The target is an HTH HARE-type domain-containing protein from a Lentisphaerota bacterium.

Target sequence: MRCERPLRNLRTGKEFTSKTFIIPPPPKRSLFEVAVEVLRLAKMPMNTREIIEWAIELKLWQPTGTKTPEQTLYGAIHRENKTKEQPRIVRSDLKGKFIYAGE

Starting nanobody, numbered sequentially along the chain: QVQLQESGGGLVQAGGSLRLSCVASGRTISNDYMVWFRQAPGKERKFVAAIFDGETDYAESVKGRFTISRDNAKNTVHLQMNSLKPEDTAVYYCHSEDMFDGDEYWGKGTQVTVSS

All structures and binding outcomes here are computed predictions, not measurements.

Lysine in place of the binder's Phe100, with arginine in place of Asp101, seems to diminish predicted affinity sharply. In the parent, here the starting nanobody, Phe100 of CDR3 rests against target Arg49 and Glu70 and makes a backbone hydrogen bond to target Asn47, while Asp101 grazes target Lys95 and Gly96. The variant has no reliable pose, perhaps because it brings positive charge toward basic residues.

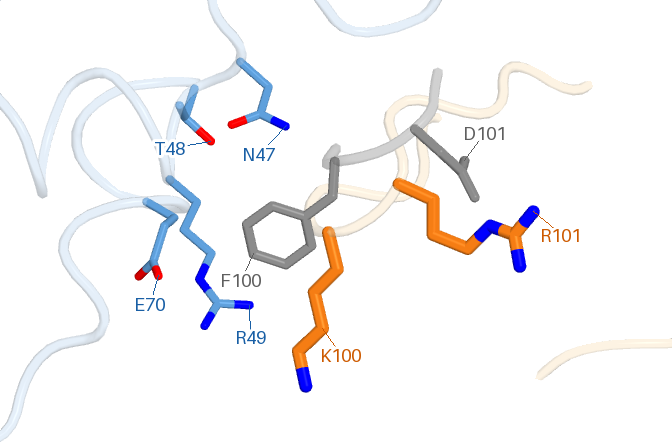
Lys100 and Arg101 with target Asn47, Arg49 and Glu70; old side chains are gray, new ones orange and target residues blue. Only one of the repeated predictions is pictured each time, with dashes for its possible hydrogen bonds; the text follows the consensus of the predictions, so the two can differ.

Glycine in place of Tyr33, with serine in place of Thr56, pushes predicted binding downward. Tyr33 in CDR1 lies against target Tyr74 and His78, whereas Thr56 in CDR2 has no lasting contact. Losing the ring is therefore the likelier cause.

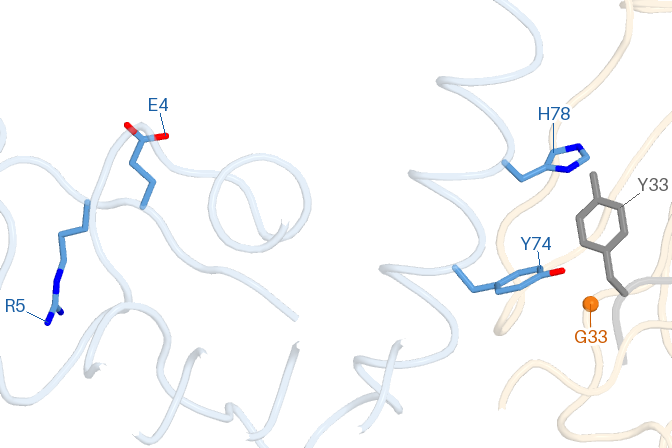
Glycine at 33, with target Tyr74 and His78.

As far as predicted binding goes, tyrosine in place of Asp98 with leucine in place of Met99 is detrimental. In CDR3, Asp98 only brushes target Tyr74, while Met99 packs against target Gln71 and Tyr74. The variant cannot be placed with confidence, and either edit could be responsible.

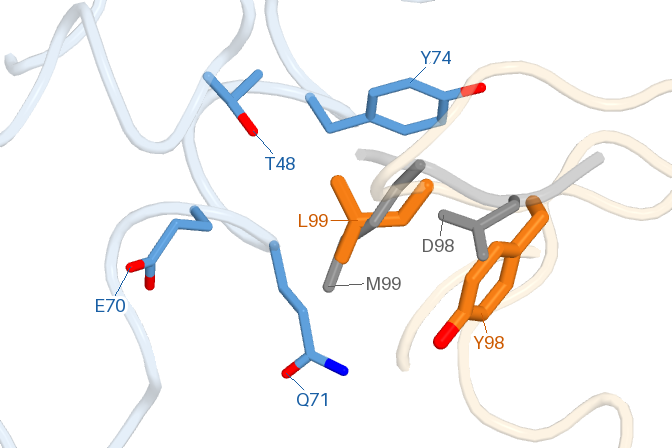
Tyr98 and Leu99, with target Gln71 and Tyr74.

When valine in place of Tyr33 and serine in place of Asp103 enter the parent, modelled binding declines steeply. Valine probably cannot cover target Tyr74 and His78 as the ring does, and serine lacks the charge for the salt bridge between CDR3's Asp103 and target Lys95.

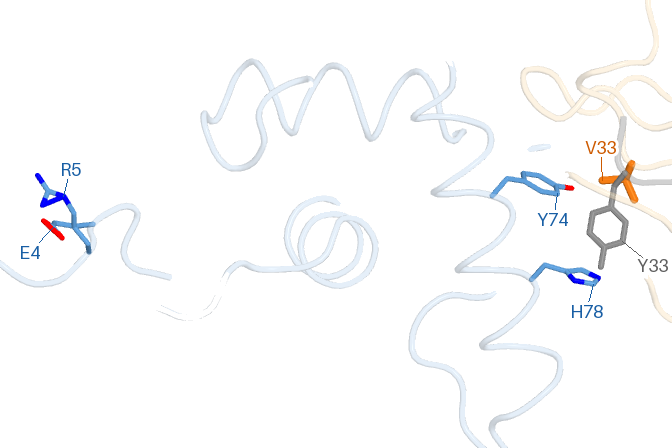
Valine at 33, with target Tyr74 and His78.

Alanine in place of Phe52, with glutamine in place of Gly102, seems to diminish computed affinity. Phe52 in CDR2 covers target Gln71, Tyr74 and Gly75, and Gly102 in CDR3 skims target Lys95 and Gly96. One edit may leave a gap, while the other may crowd the loop.

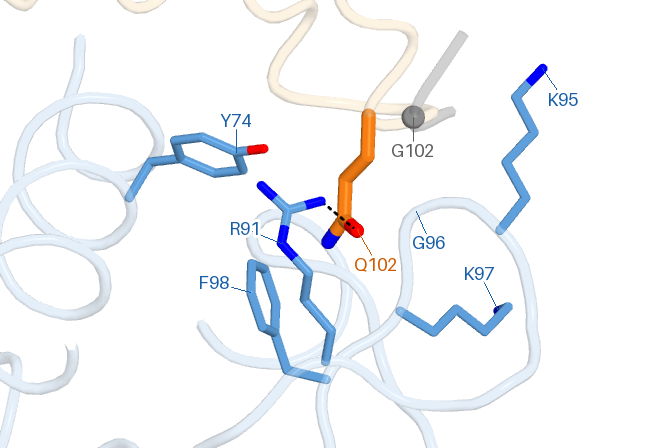
Glutamine at 102, with target Arg91, Lys95 and Gly96.

Basically, asparagine in place of Thr56 moves predicted binding neither up nor down. Neither polar side chain holds a steady contact with the target, which plausibly explains the tolerance. The edit is not kept.

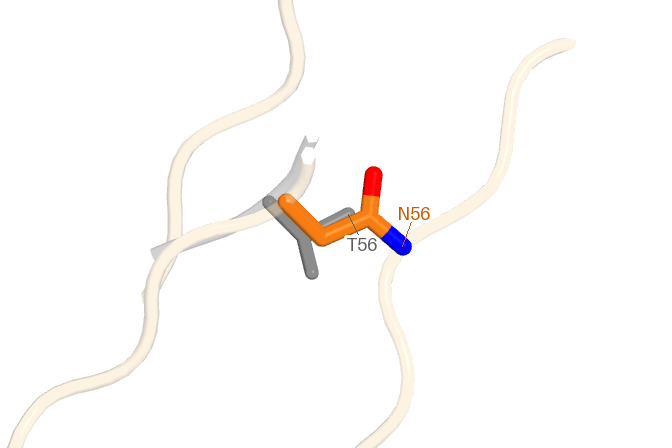
Asparagine at 56, with no target residue near enough to draw.

For modelled binding, asparagine in place of Thr56 together with threonine in place of Asp103 is detrimental. Position 56 still makes no stable contact, but the salt bridge to target Lys95 gives way to a glancing touch from Thr103. Since Asn56 alone is about neutral, the lost charge is the probable cause.

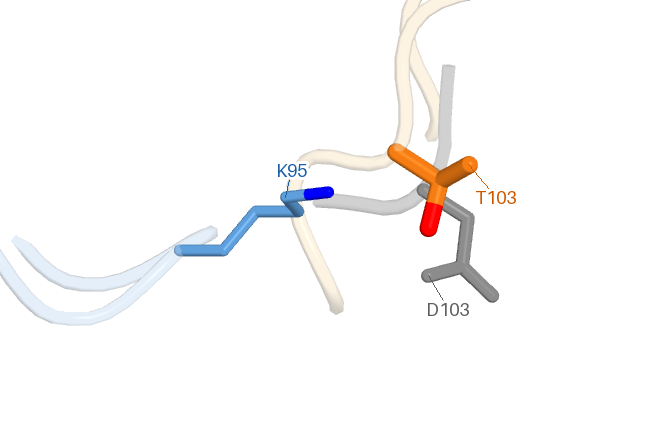
Threonine at 103, with target Lys95.

With leucine in place of Asp53 and serine in place of Glu97, predicted binding falls far below the parent's. Asp53 in CDR2 leans on target Gln71, and Glu97 in CDR3 hydrogen-bonds to target Tyr74 and pairs with target Arg91. Short, uncharged serine is unlikely to do both jobs, though leucine may share the blame.

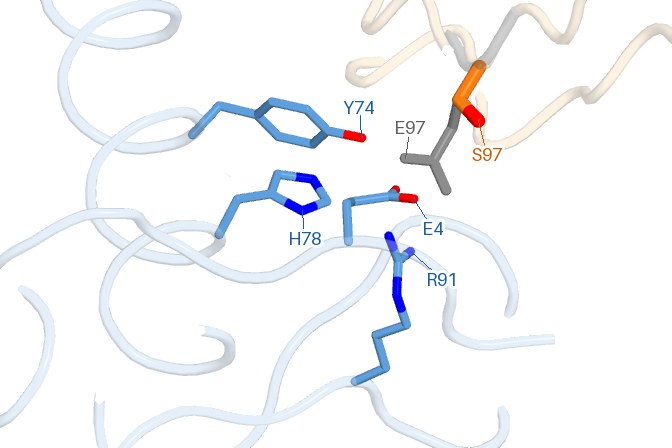
Serine at 97, overlaid on the parent's pose, with target Tyr74, His78 and Arg91.

Histidine in place of Phe52, with alanine in place of Asp57, seems to weaken predicted affinity greatly. Histidine offers a more polar ring to the patch around target Tyr74, and alanine removes CDR2's salt bridge to target Lys82. Their effects cannot be separated.

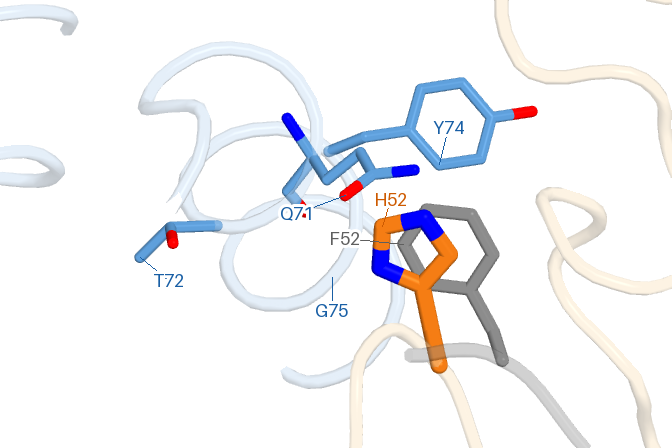
Histidine at 52, with target Gln71, Tyr74 and Gly75.

Tyrosine in place of Glu97, with tryptophan in place of Phe100, pushes computed binding far downward. The acid that pairs with target Arg91 is gone, and a larger ring must fit beside target Arg49 and Glu70. Either could explain why no dependable pose emerges.

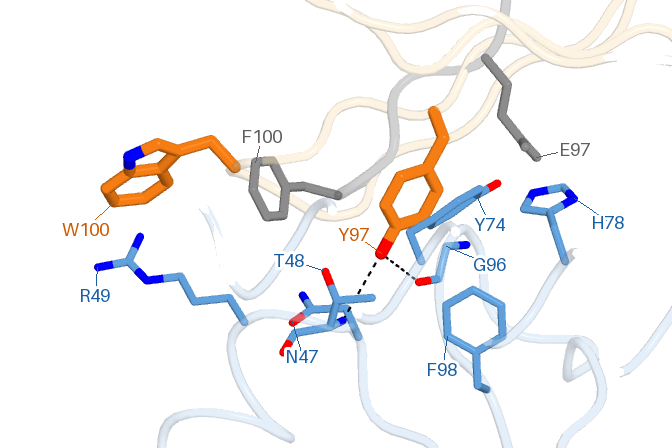
Tyr97 and Trp100, with target Asn47, Arg49, Tyr74 and His78.

As far as predicted binding goes, isoleucine in place of Tyr33 with aspartate in place of Glu55 is highly detrimental. Isoleucine is hydrophobic but offers no flat ring to target Tyr74 and His78. Aspartate keeps the charge of Glu55 in CDR2, yet may fall short of its salt-bridge partner, target Arg79.

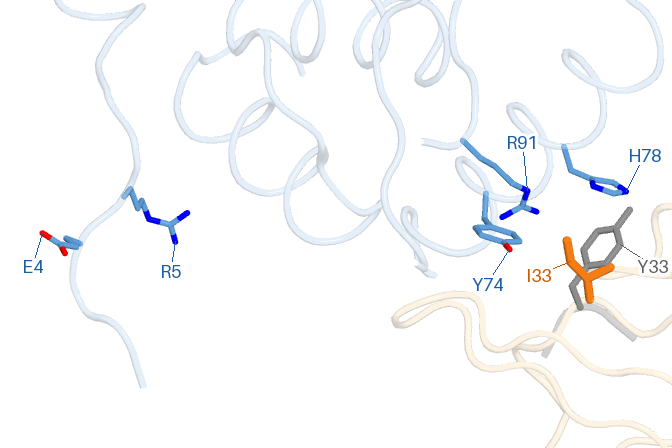
Isoleucine at 33, with target Tyr74, His78 and Arg91.

When the parent receives arginine in place of Tyr33 and serine in place of Asp101, expected binding declines severely. The ring against target Tyr74 and His78 is lost, as is an acid near target Lys95. Both edits make the binder more positive, which probably suits this basic surface poorly.

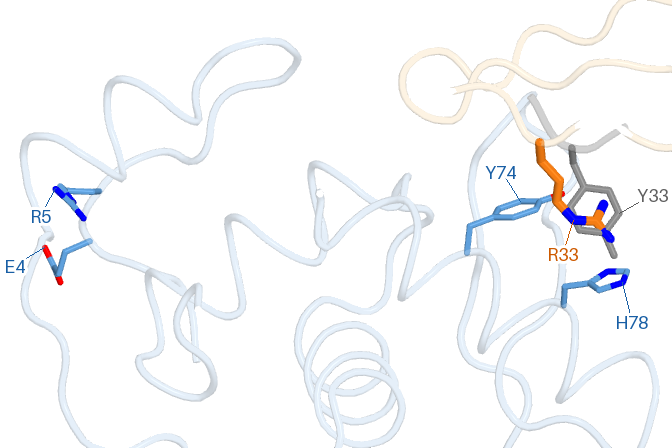
Arginine at 33, with target Tyr74 and His78.

Proline in place of Phe100 seems to diminish modelled affinity drastically. Proline removes the aromatic ring from target Arg49 and Glu70. It also constrains the backbone and lacks an amide hydrogen, so it may disrupt the hydrogen bond to target Asn47.

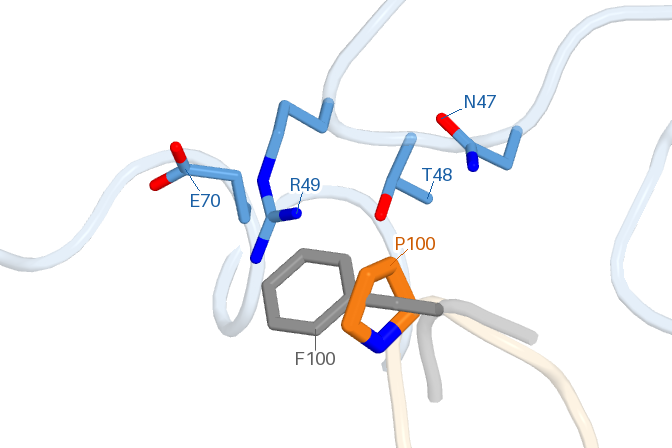
Proline at 100, with target Asn47, Arg49 and Glu70.

Basically, alanine in place of Gly102 pushes predicted binding sharply downward. Glycine's faint contact with target Lys95 and Gly96 does not explain so large a loss. The loop may need backbone angles that favor glycine, or lack room for even a methyl group; both ideas fit the earlier glutamine variant.

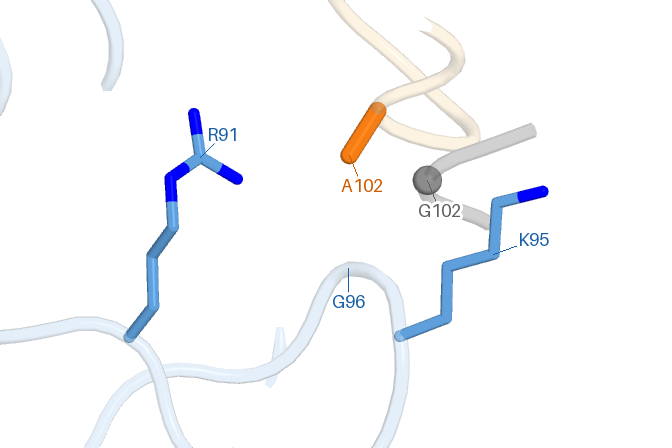
Alanine at 102, with target Arg91, Lys95 and Gly96.

For computed binding, phenylalanine in place of Asp103 is detrimental. Like serine and threonine, it cannot form the salt bridge to target Lys95, suggesting that bulk is no substitute for charge here. The starting nanobody remains the parent.

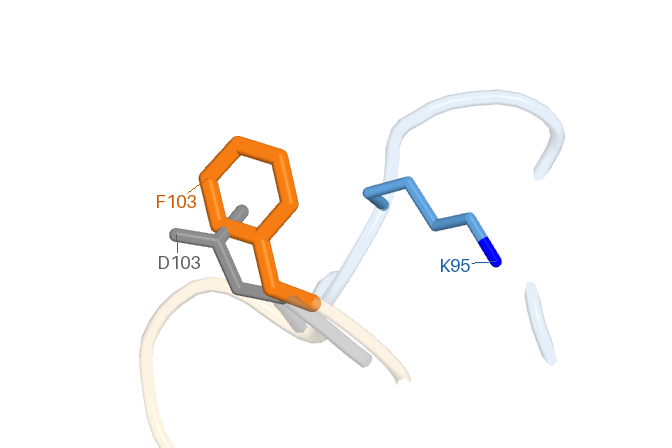
Phenylalanine at 103, with target Lys95.

When isoleucine in place of Met99 and tyrosine in place of Phe100 are introduced into the parent, predicted binding improves. Ile99 still meets target Gln71 and Tyr74, and Tyr100 keeps the packing against target Arg49 and Glu70 and the backbone bond to Asn47. The pose shifts, and the binder's Asn31 gains packing against target Gln71. The pair may simply fit the same surface better, though neither edit can be credited alone. This variant becomes the parent.

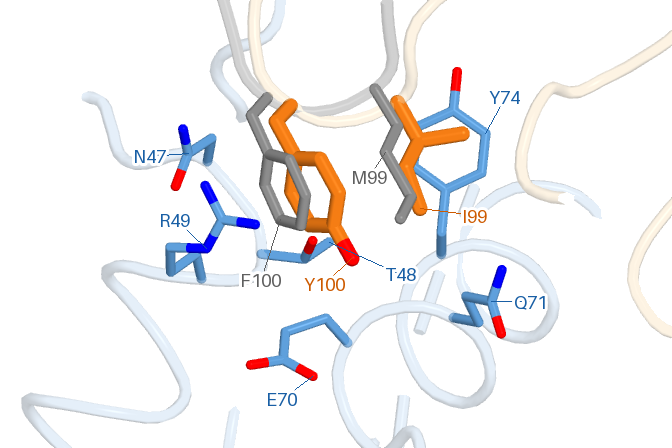
Ile99 and Tyr100, with target Arg49, Glu70, Gln71 and Tyr74.

Isoleucine in place of Phe52 seems to enhance predicted affinity greatly. Ile52 keeps target Gln71 and Tyr74 but gives up Gly75. Elsewhere on the binder, Asn31 gains a backbone hydrogen bond to target Gln71, Asp53 packs against that same residue, and Tyr33 gains a hydrogen bond to target Lys82. A compact hydrophobic side chain may let its neighbors settle closer, whereas alanine may be too small and histidine too polar. The edit is carried forward.

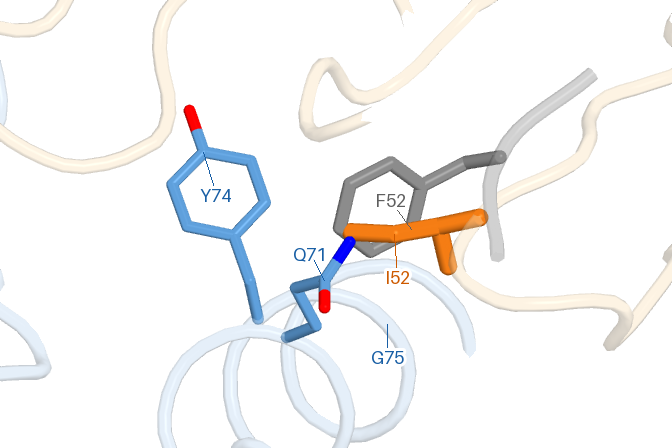
Isoleucine at 52, with target Gln71, Tyr74 and Gly75.

Glutamate in place of both Asp98 and Asp101 pushes modelled binding upward from this new parent. As before, position 98 only brushes target Tyr74 and position 101 grazes target Lys95 and Gly96, while the binder's Glu55 loses its salt bridge to target Arg79. The contacts do not explain the gain. Both edits are kept.

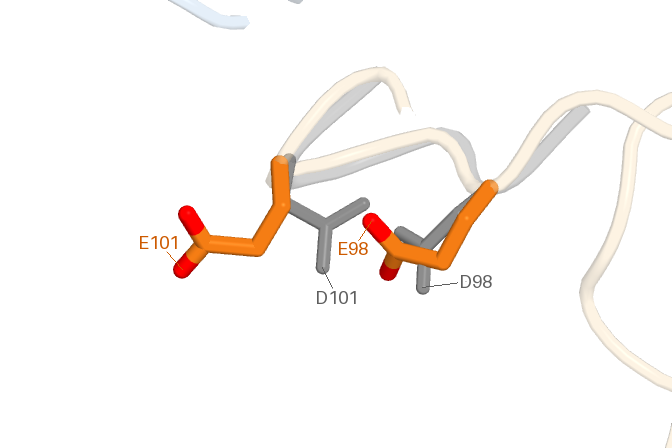
Glu98 and Glu101, with no target residue near enough to draw.

The best design overall carries Ile52, Glu98, Ile99, Tyr100 and Glu101. It is predicted to bind far better than the start, with a confidently modelled interface.

Final sequence: QVQLQESGGGLVQAGGSLRLSCVASGRTISNDYMVWFRQAPGKERKFVAAIIDGETDYAESVKGRFTISRDNAKNTVHLQMNSLKPEDTAVYYCHSEEIYEGDEYWGKGTQVTVSS

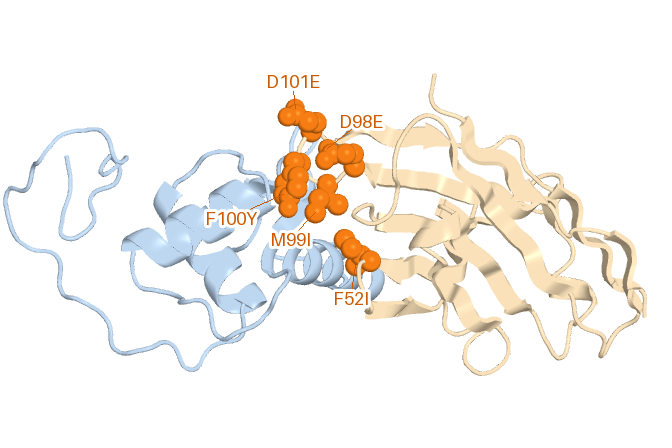
The final complex, with the target pale blue, the binder pale orange and side chains that differ from the start as orange spheres.

Against this target, the predictions favor hydrophobic packing around target Gln71 and Tyr74, bordered by acidic side chains. The binder supplies the packing through isoleucines at 52 and 99 and tyrosine at 33, while Asn31 and Asp53 add hydrogen bonds to target Gln71 and Thr68, respectively. Position 100 favors an aromatic ring against target Arg49 and Glu70, best as tyrosine alongside Ile99, with a backbone able to bond to target Asn47.

Among the binder's acids, Asp57 pairs with target Arg79 and Lys82, Glu97 with target Arg91, and Asp103 with target Lys95. Glutamates at 98 and 101 are favored as a pair despite scant contact, and position 56 tolerates asparagine.

The clearest things to avoid are proline at 100, a side chain at Gly102 and loss of the charge at 103. On the weaker evidence of paired edits, the predictions also disfavor replacing Tyr33 or Glu97 and adding positive charge opposite this basic surface.